# Side chains at the interface of a minibinder and DNA-entry nuclease

The target is DNA-entry nuclease from Bacillales. Its site combines a helical surface with neighboring loops, and the binder is a helical miniprotein of 66 residues.

Target sequence: MDLKGILSSPQVSSTSYDKVIYFQADRYPKTAAHIEYAIDKGKSAICTIDCDGAEENRSQSLKGIPTKKGYDRDEYPMAFCDEGGTDVDIEYVKPADNRGAGSWISHQVNDFPDGTKILIQVK

Starting binder sequence: MEEGKRHLKLLKKLGKEYGIDPDEFVKMFMKNYGLDSIEKLLEFFEENGDPVYEMMDYLQFVLKKR

A model of the two together, with the target as the first chain:
Amino acid sequence: MDLKGILSSPQVSSTSYDKVIYFQADRYPKTAAHIEYAIDKGKSAICTIDCDGAEENRSQSLKGIPTKKGYDRDEYPMAFCDEGGTDVDIEYVKPADNRGAGSWISHQVNDFPDGTKILIQVK
Amino acid sequence: MEEGKRHLKLLKKLGKEYGIDPDEFVKMFMKNYGLDSIEKLLEFFEENGDPVYEMMDYLQFVLKKR
Repeated sequence: MDLKGILSSPQVSSTSYDKVIYFQADRYPKTAAHIEYAIDKGKSAICTIDCDGAEENRSQSLKGIPTKKGYDRDEYPMAFCDEGGTDVDIEYVKPADNRGAGSWISHQVNDFPDGTKILIQVK
Repeated sequence: MEEGKRHLKLLKKLGKEYGIDPDEFVKMFMKNYGLDSIEKLLEFFEENGDPVYEMMDYLQFVLKKR
């Protein structure tokens, strides 16, 4: 585990995960910066896939966060993660970066069943 | 907006190469990236560093679902 992964682990984390995703910072720099910031502030680097809960998580995470013209409200942990919802970090991110990132992540995990634990590392 | 239009033509050609109706493939791509108008699609192409990457990523995803 690299130094960033160690610093982002929760106290009780045993770094238990099934898969690793290497998020491409050179491809999606704005979303990558948000992910790194959120993890450095103590948000989970682990995403437990829960696609059925995603819509509710998004509703909870964006409650009271106004839209901003020309920007997406990026959530970390992501809405399709069990760790998402009421205790996530929100940042305004340019749509091309954020939607590319979101689609790319979704395609990486699409074949994984709900309950799969994904370690997210920014590279 | 000539760069964005060139990429739109490329996206259509890509769909056709793989046996997908070009207009349908464009709509599928737009839905996948949350783009609700042609103007948004062209904007996405202009602001994305390499929109061919997204085209190939989506194509690989579609082919994988077979």

On the target, Ala96, Arg99, Gly100, Ser103, Trp104, His107 and Asn110 line the helical surface, flanked by Lys94 and Asp111. A separate loop supplies Arg27 and Tyr28. The binder meets them with helices 2, 3 and 4 and the connecting loops.

All structures and effects on binding here are computed predictions, with no assay behind them. Each trial is compared with the parent sequence, meaning the best design up to that point.

## The edges of the interface

The first trial, Lys40Met + Asn48Ala, gives a better predicted binder. In helix 3, binder Lys40 has no steady partner, while Met40 grazes target Arg99. In the following loop, Asn48 hydrogen bonds to target Arg27, whereas Ala48 only brushes target Ala96. Nearby, binder Glu47 gains contact with target Lys94 and Ala96, including a hydrogen bond to the Ala96 backbone. This region may now sit more comfortably, but neither substitution can be credited alone. Both enter the parent sequence.

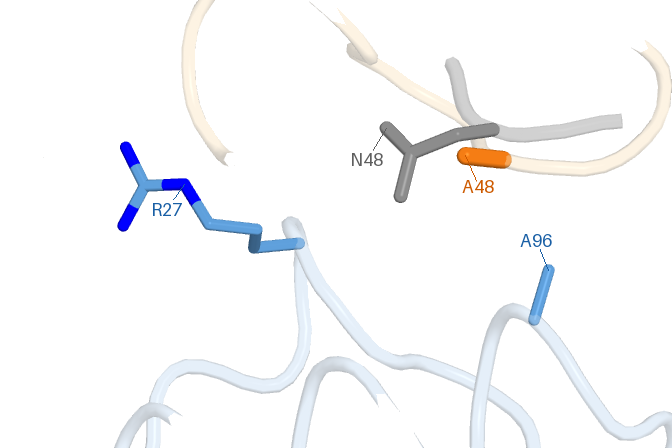
Binder Asn48Ala, with the old side chain in gray, the new one in orange, and target Arg27 and Ala96 in blue. Only one of the repeated predictions is pictured each time, with dashes for its possible hydrogen bonds; the text follows the consensus of the predictions, so the two can differ.

With Lys65Asn, near the end of helix 4, computed binding goes up. Both side chains make only glancing contact with target Asn110 in this comparison, and binder Tyr58 loses its packing against target His107, so the contacts do not explain the gain. Asn65 is carried forward.

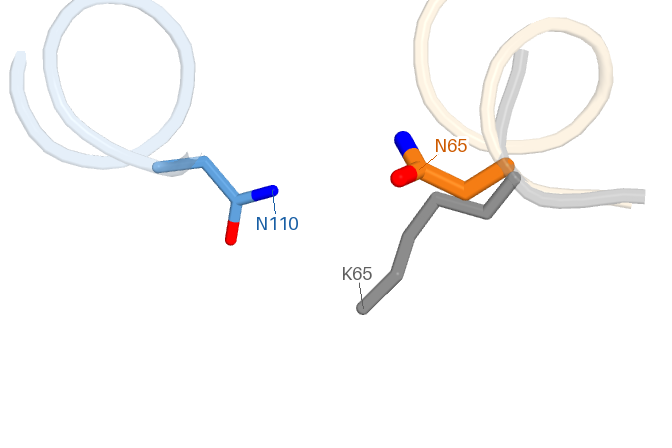
Binder Lys65Asn beside target Asn110.

Phe61Tyr, a turn earlier in helix 4, is predicted to destabilize the complex. Binder Phe61 lies against target His107 and Asn110. Tyrosine keeps that packing and adds a hydrogen bond to Asn110, which may not repay the cost of taking its hydroxyl out of water. Phe61 stays.

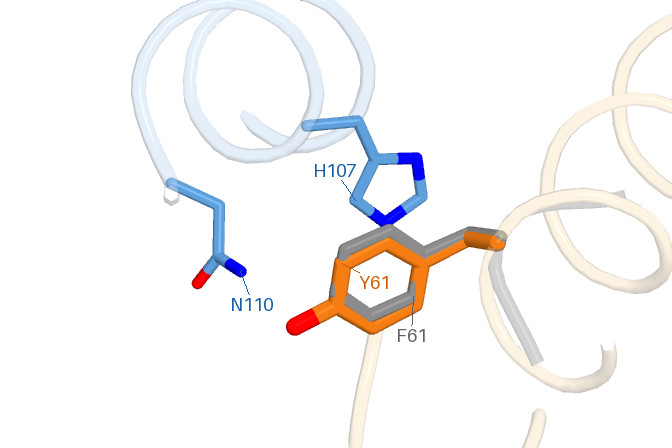
Binder Phe61Tyr with target His107 and Asn110.

## Helices 2 and 4 across the site

Glu54Asp, in helix 4, sends computed binding sharply down. Binder Glu54 rests against target Tyr28 and hydrogen bonds to it, while the variant cannot be placed on the target with confidence. Aspartate keeps the charge but is one methylene shorter, which suggests that reach matters here. The parent sequence keeps Glu54.

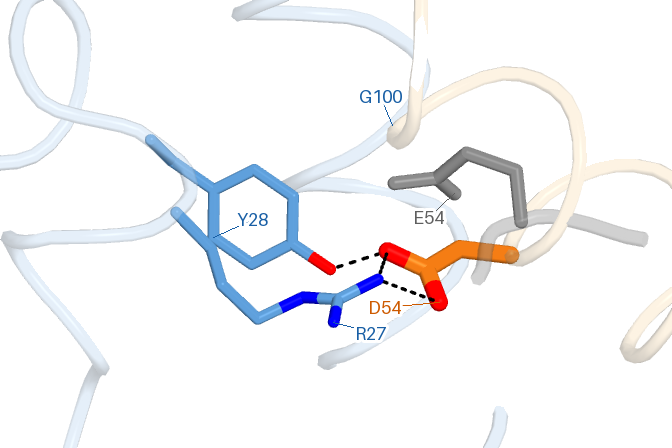
Binder Glu54Asp with target Arg27, Tyr28 and Gly100.

Asn32Thr, in helix 2, makes a far poorer predicted binder. Binder Asn32 hydrogen bonds to target Ser103 and His107, a role suited to an amide that both donates and accepts. No reliable arrangement emerges with threonine, whose shorter, branched side chain probably cannot span the same partners. Asn32 is retained.

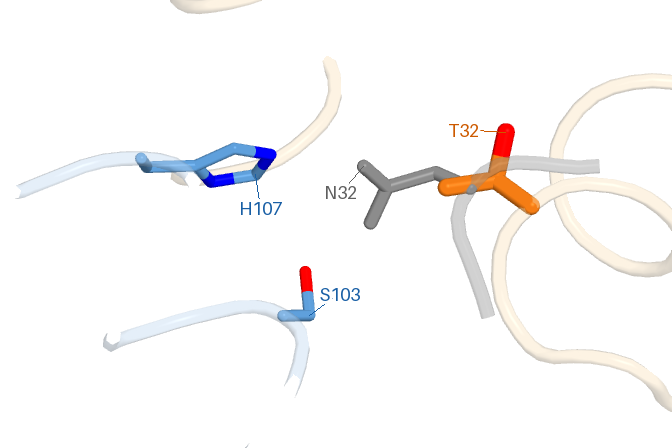
Binder Asn32Thr with target Ser103 and His107.

The helix 2 pair Asn32Ala + Tyr33His is predicted to destabilize the complex greatly. Binder Ala32 gives up the hydrogen bonds of asparagine and merely skims target Ser103. Binder Tyr33 covers target Arg99, Gly100 and Ser103, whereas His33 packs against and hydrogen bonds to Ser103 alone. Elsewhere, binder Glu47 loses its contacts, although Phe44 gains packing on target Gly100 and Tyr58 on target His107. The loss cannot be divided between the substitutions, and neither is kept.

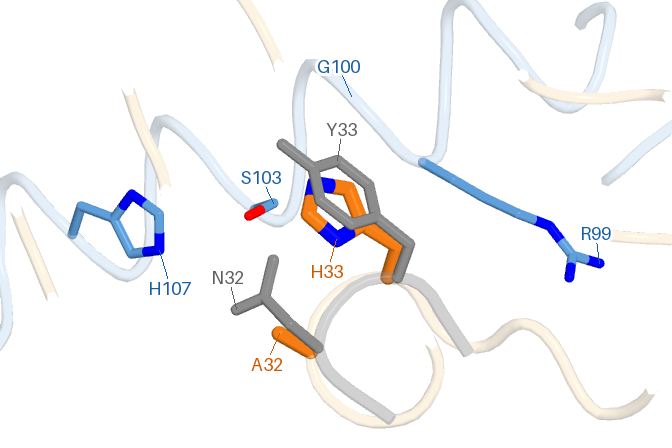
Binder Asn32Ala + Tyr33His with target Arg99, Gly100, Ser103 and His107.

Computed binding goes down steeply with Gln60Leu, in helix 4. Binder Gln60 has no persistent contact with the target, and the variant's placement is uncertain, so contacts offer no explanation. An effect on the binder's own fold is possible but is not shown. Gln60 remains.

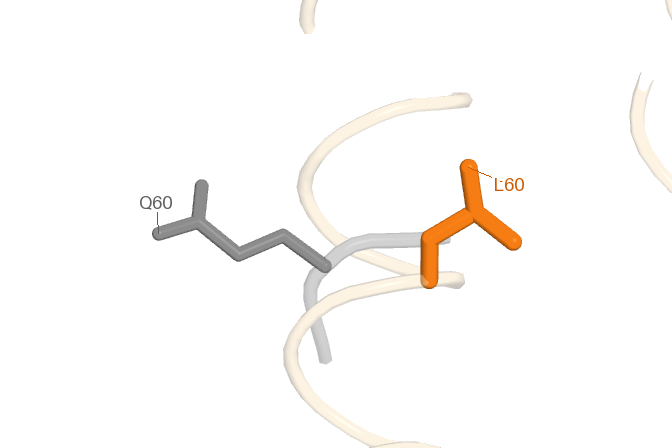
Binder Gln60Leu laid onto the parent sequence's pose, with no target residue close enough to draw.

Tyr33Gln yields a much poorer predicted binder. It removes the binder ring that covers target Arg99, Gly100 and Ser103, and leaves no trustworthy model of the complex. Because glycine has no side chain, the target helix exposes a shallow patch there, which a broad ring plausibly covers better than a flexible amide or the smaller histidine. Tyr33 stays.

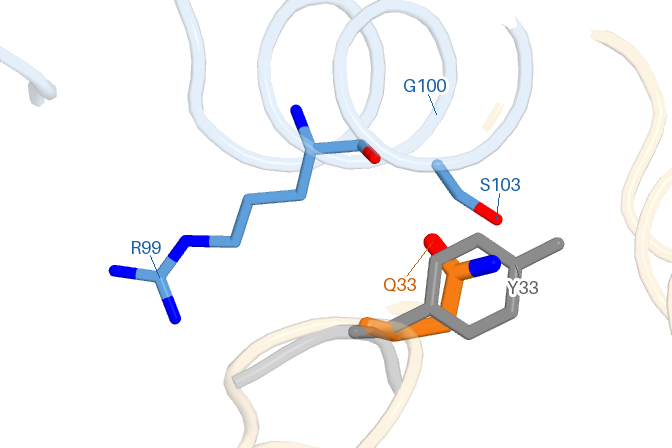
Binder Tyr33Gln laid onto the parent sequence's pose, with target Arg99, Gly100 and Ser103.

## The target loop and the neighboring helix face

Gly49Val, in the loop between helices 3 and 4, is predicted to stabilize the complex. Binder Gly49 makes no lasting contact, but Val49 packs against target Arg27, and binder Tyr53 gains a hydrogen bond to that same arginine. Arginine has a hydrocarbon stem beneath its charged tip, so a small nonpolar neighbor may help hold it in place for a polar partner. Val49 joins the parent sequence.

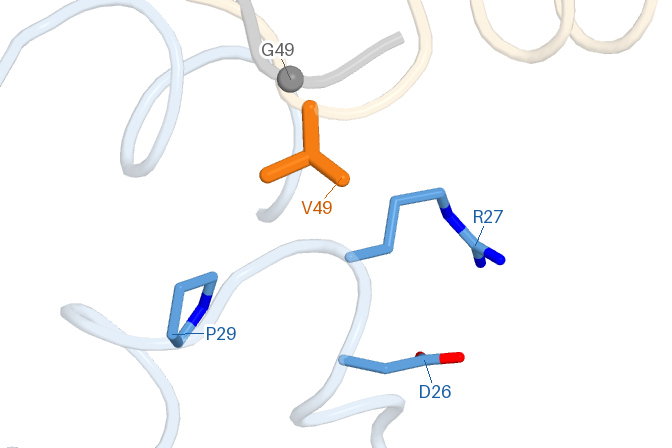
Binder Gly49Val with target Asp26, Arg27 and Pro29.

With Asn32Phe, computed binding goes far down. The binder's new ring lies against target Ser103, Ser106 and His107, but the hydrogen bonds of asparagine are gone. Binder Phe44 gains contact with target Gly100, while binder Tyr33 loses target Arg99. Added packing seems a poor exchange for satisfying these polar target groups, and the substitution is dropped.

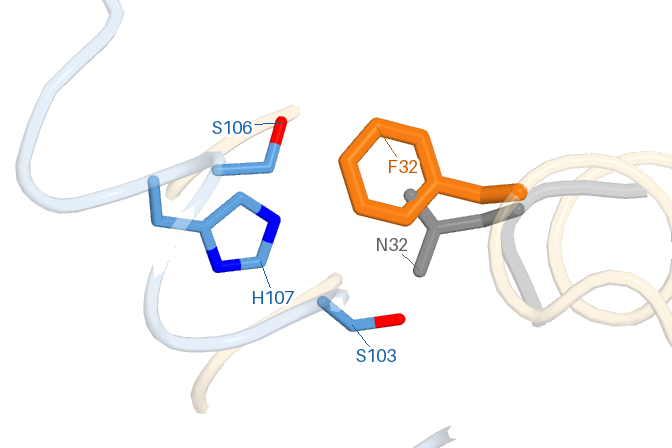
Binder Asn32Phe with target Ser103, Ser106 and His107.

Asn32Phe + Val49Asp is a far poorer predicted binder than the parent sequence. The binder loses both the amide that meets target Ser103 and His107 and the valine against target Arg27, and no dependable complex is modelled. Aspartate might seem a natural partner for arginine, but Asn32Phe is already very costly alone, so this trial says little about Asp49. Neither is adopted.

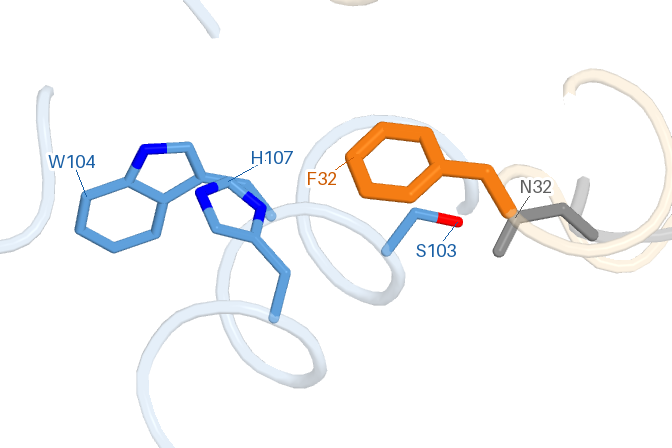
The binder's Asn32Phe substitution from this pair, with target Ser103, Trp104 and His107.

## Helix 3 and the patch around target Ala96

Glu47Lys is predicted to destabilize the complex severely. In the current parent sequence, binder Glu47 only grazes target Lys94, Pro95 and Ala96, and the variant has no well-defined position on the target. Reversing the charge may bring repulsion from Lys94, since electrostatic effects do not need tight contact. Glu47 is kept.

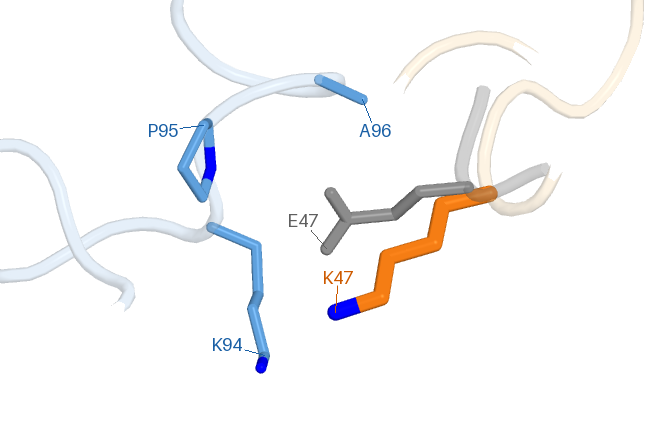
Binder Glu47Lys laid onto the parent sequence's pose, with target Lys94, Pro95 and Ala96.

Phe44Lys brings computed binding down by a large margin. Binder Phe44 sits against target Ala96, and lysine keeps that contact while adding a hydrogen bond to the Ala96 backbone. However, binder Tyr33 no longer packs against target Arg99, and binder Tyr53 and Glu54 lose their hydrogen bonds to target Arg27 and Tyr28, respectively. The ring may help seat the wider interface in a way that a flexible, charged chain cannot. Phe44 stays.

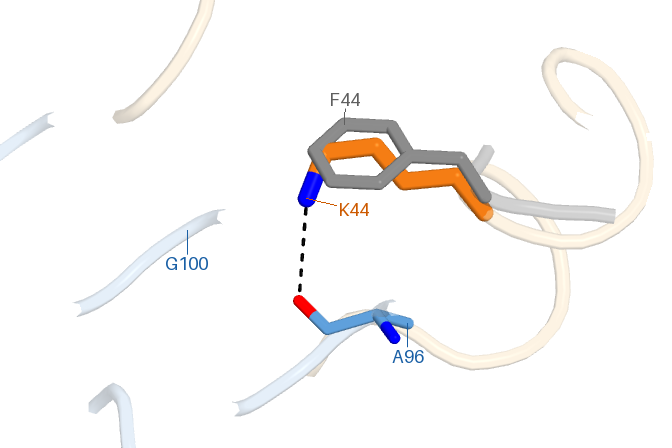
Binder Phe44Lys with target Ala96 and Gly100.

## The surface from target Tyr28 to His107

Tyr58Arg + Phe61Val, both in helix 4, gives a much poorer predicted binder. In the current parent sequence, both rings lie against target His107, and Phe61 also reaches target Asn110. Val61 retains only His107. Arg58 packs against target Trp104 and His107 and hydrogen bonds to target Tyr28, but puts positive charge near target Arg27.

Hydrogen bonds from binder Asn32 to target His107 and from binder Tyr53 to target Arg27 also disappear, while the backbone of binder Tyr33 gains one to target Arg99. Repulsion and reduced packing could both contribute, and the trial does not separate them. The parent sequence is unchanged.

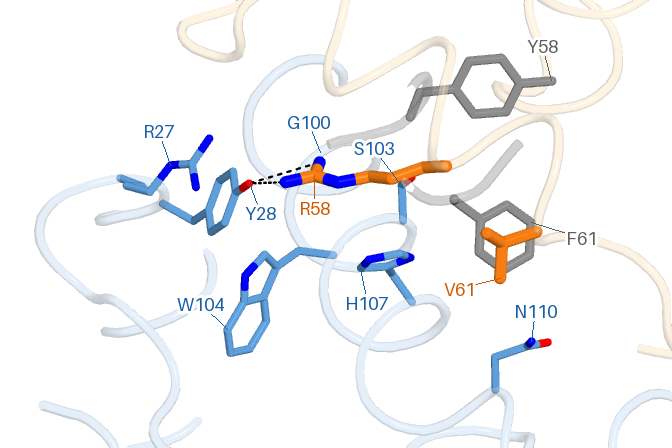
Binder Tyr58Arg + Phe61Val with target residues including Arg27, Tyr28, Trp104, His107 and Asn110.

Glu54Leu is predicted to destabilize the complex strongly. Leucine contacts target Gly100 instead of hydrogen bonding to target Tyr28. Binder Phe44 gains packing on target Pro95 and Arg99, and the binder Tyr33 backbone bonds to Arg99. In exchange, binder Asn32 loses its bond to target His107, and binder Tyr33 and Val49 part from target Gly100 and Arg27, respectively. Together with Glu54Asp, this suggests that the position needs both length and a polar tip. Glu54 remains.

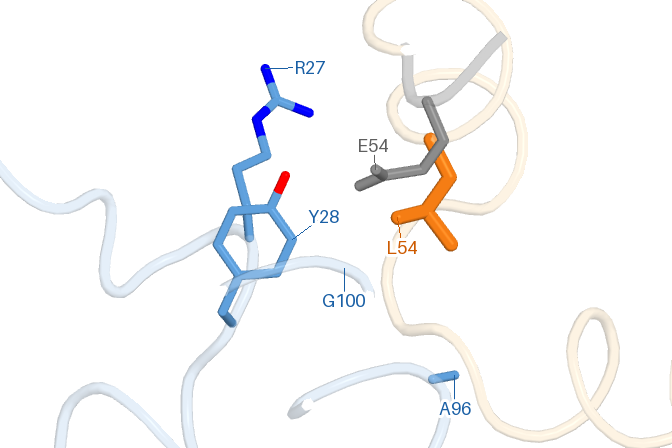
Binder Glu54Leu with target Arg27, Tyr28, Ala96 and Gly100.

With Asn32Met, computed binding goes down. Binder Met32 packs against target Ser103 and His107 and bonds to Ser103 through its own backbone, but lacks the amide of asparagine. Binder Phe44 gains target Gly100, and binder Tyr33 loses target Arg99. Flexibility and the backbone bond may explain why methionine costs less than threonine or phenylalanine. Asn32 stays.

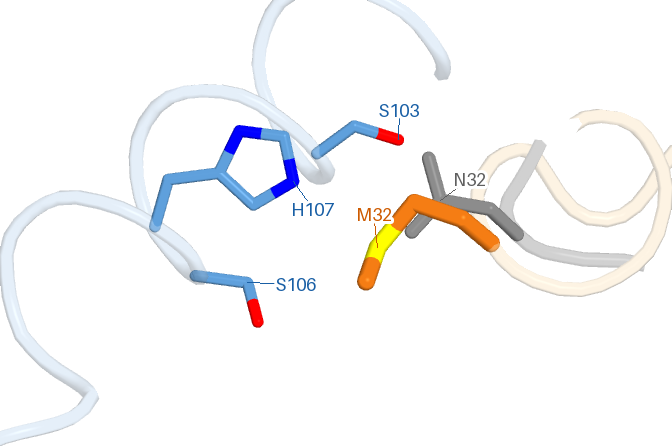
Binder Asn32Met with target Ser103, Ser106 and His107.

## The interface as a whole

The best design carries Lys40Met + Asn48Ala + Gly49Val + Lys65Asn. It is a far better predicted binder than the starting sequence, and its interface is modelled with confidence.

Best binder sequence: MEEGKRHLKLLKKLGKEYGIDPDEFVKMFMKNYGLDSIEMLLEFFEEAVDPVYEMMDYLQFVLKNR

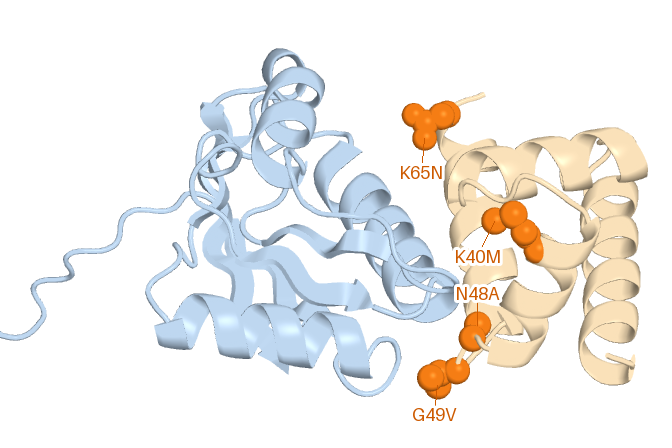
The whole final complex, with the target in pale blue, the binder in pale orange, and side chains that differ from the start as orange spheres.

The predictions favor polar side chains of the proper shape and reach: binder Asn32 for target Ser103 and His107, and binder Glu54 for target Tyr28. Around these they favor aromatic rings, with Tyr33 over target Gly100, Phe44 on target Ala96, and Phe61 against target His107 and Asn110. Binder Tyr58 also meets His107, although it is never varied alone.

At the edges, the predictions favor a small nonpolar valine at binder position 49 against target Arg27, Met40 and Ala48 as a pair, and Asn65, which hydrogen bonds to target Asn110 in the final model. That model also joins binder Tyr53 to target Arg27 and Trp104, the Gly34 backbone to target Arg99, Asp57 to target His107, and Lys64 to target Asp111 through a salt bridge. No trial tests those binder positions.

The predictions disfavor trading the hydrogen bonds of binder positions 32 and 54 for nonpolar packing, replacing the ring at 33, adding a hydroxyl at 61, and placing lysine at 44 or 47. They also favor keeping Glu47 and Gln60, so a residue with little direct contact should not be assumed free to change.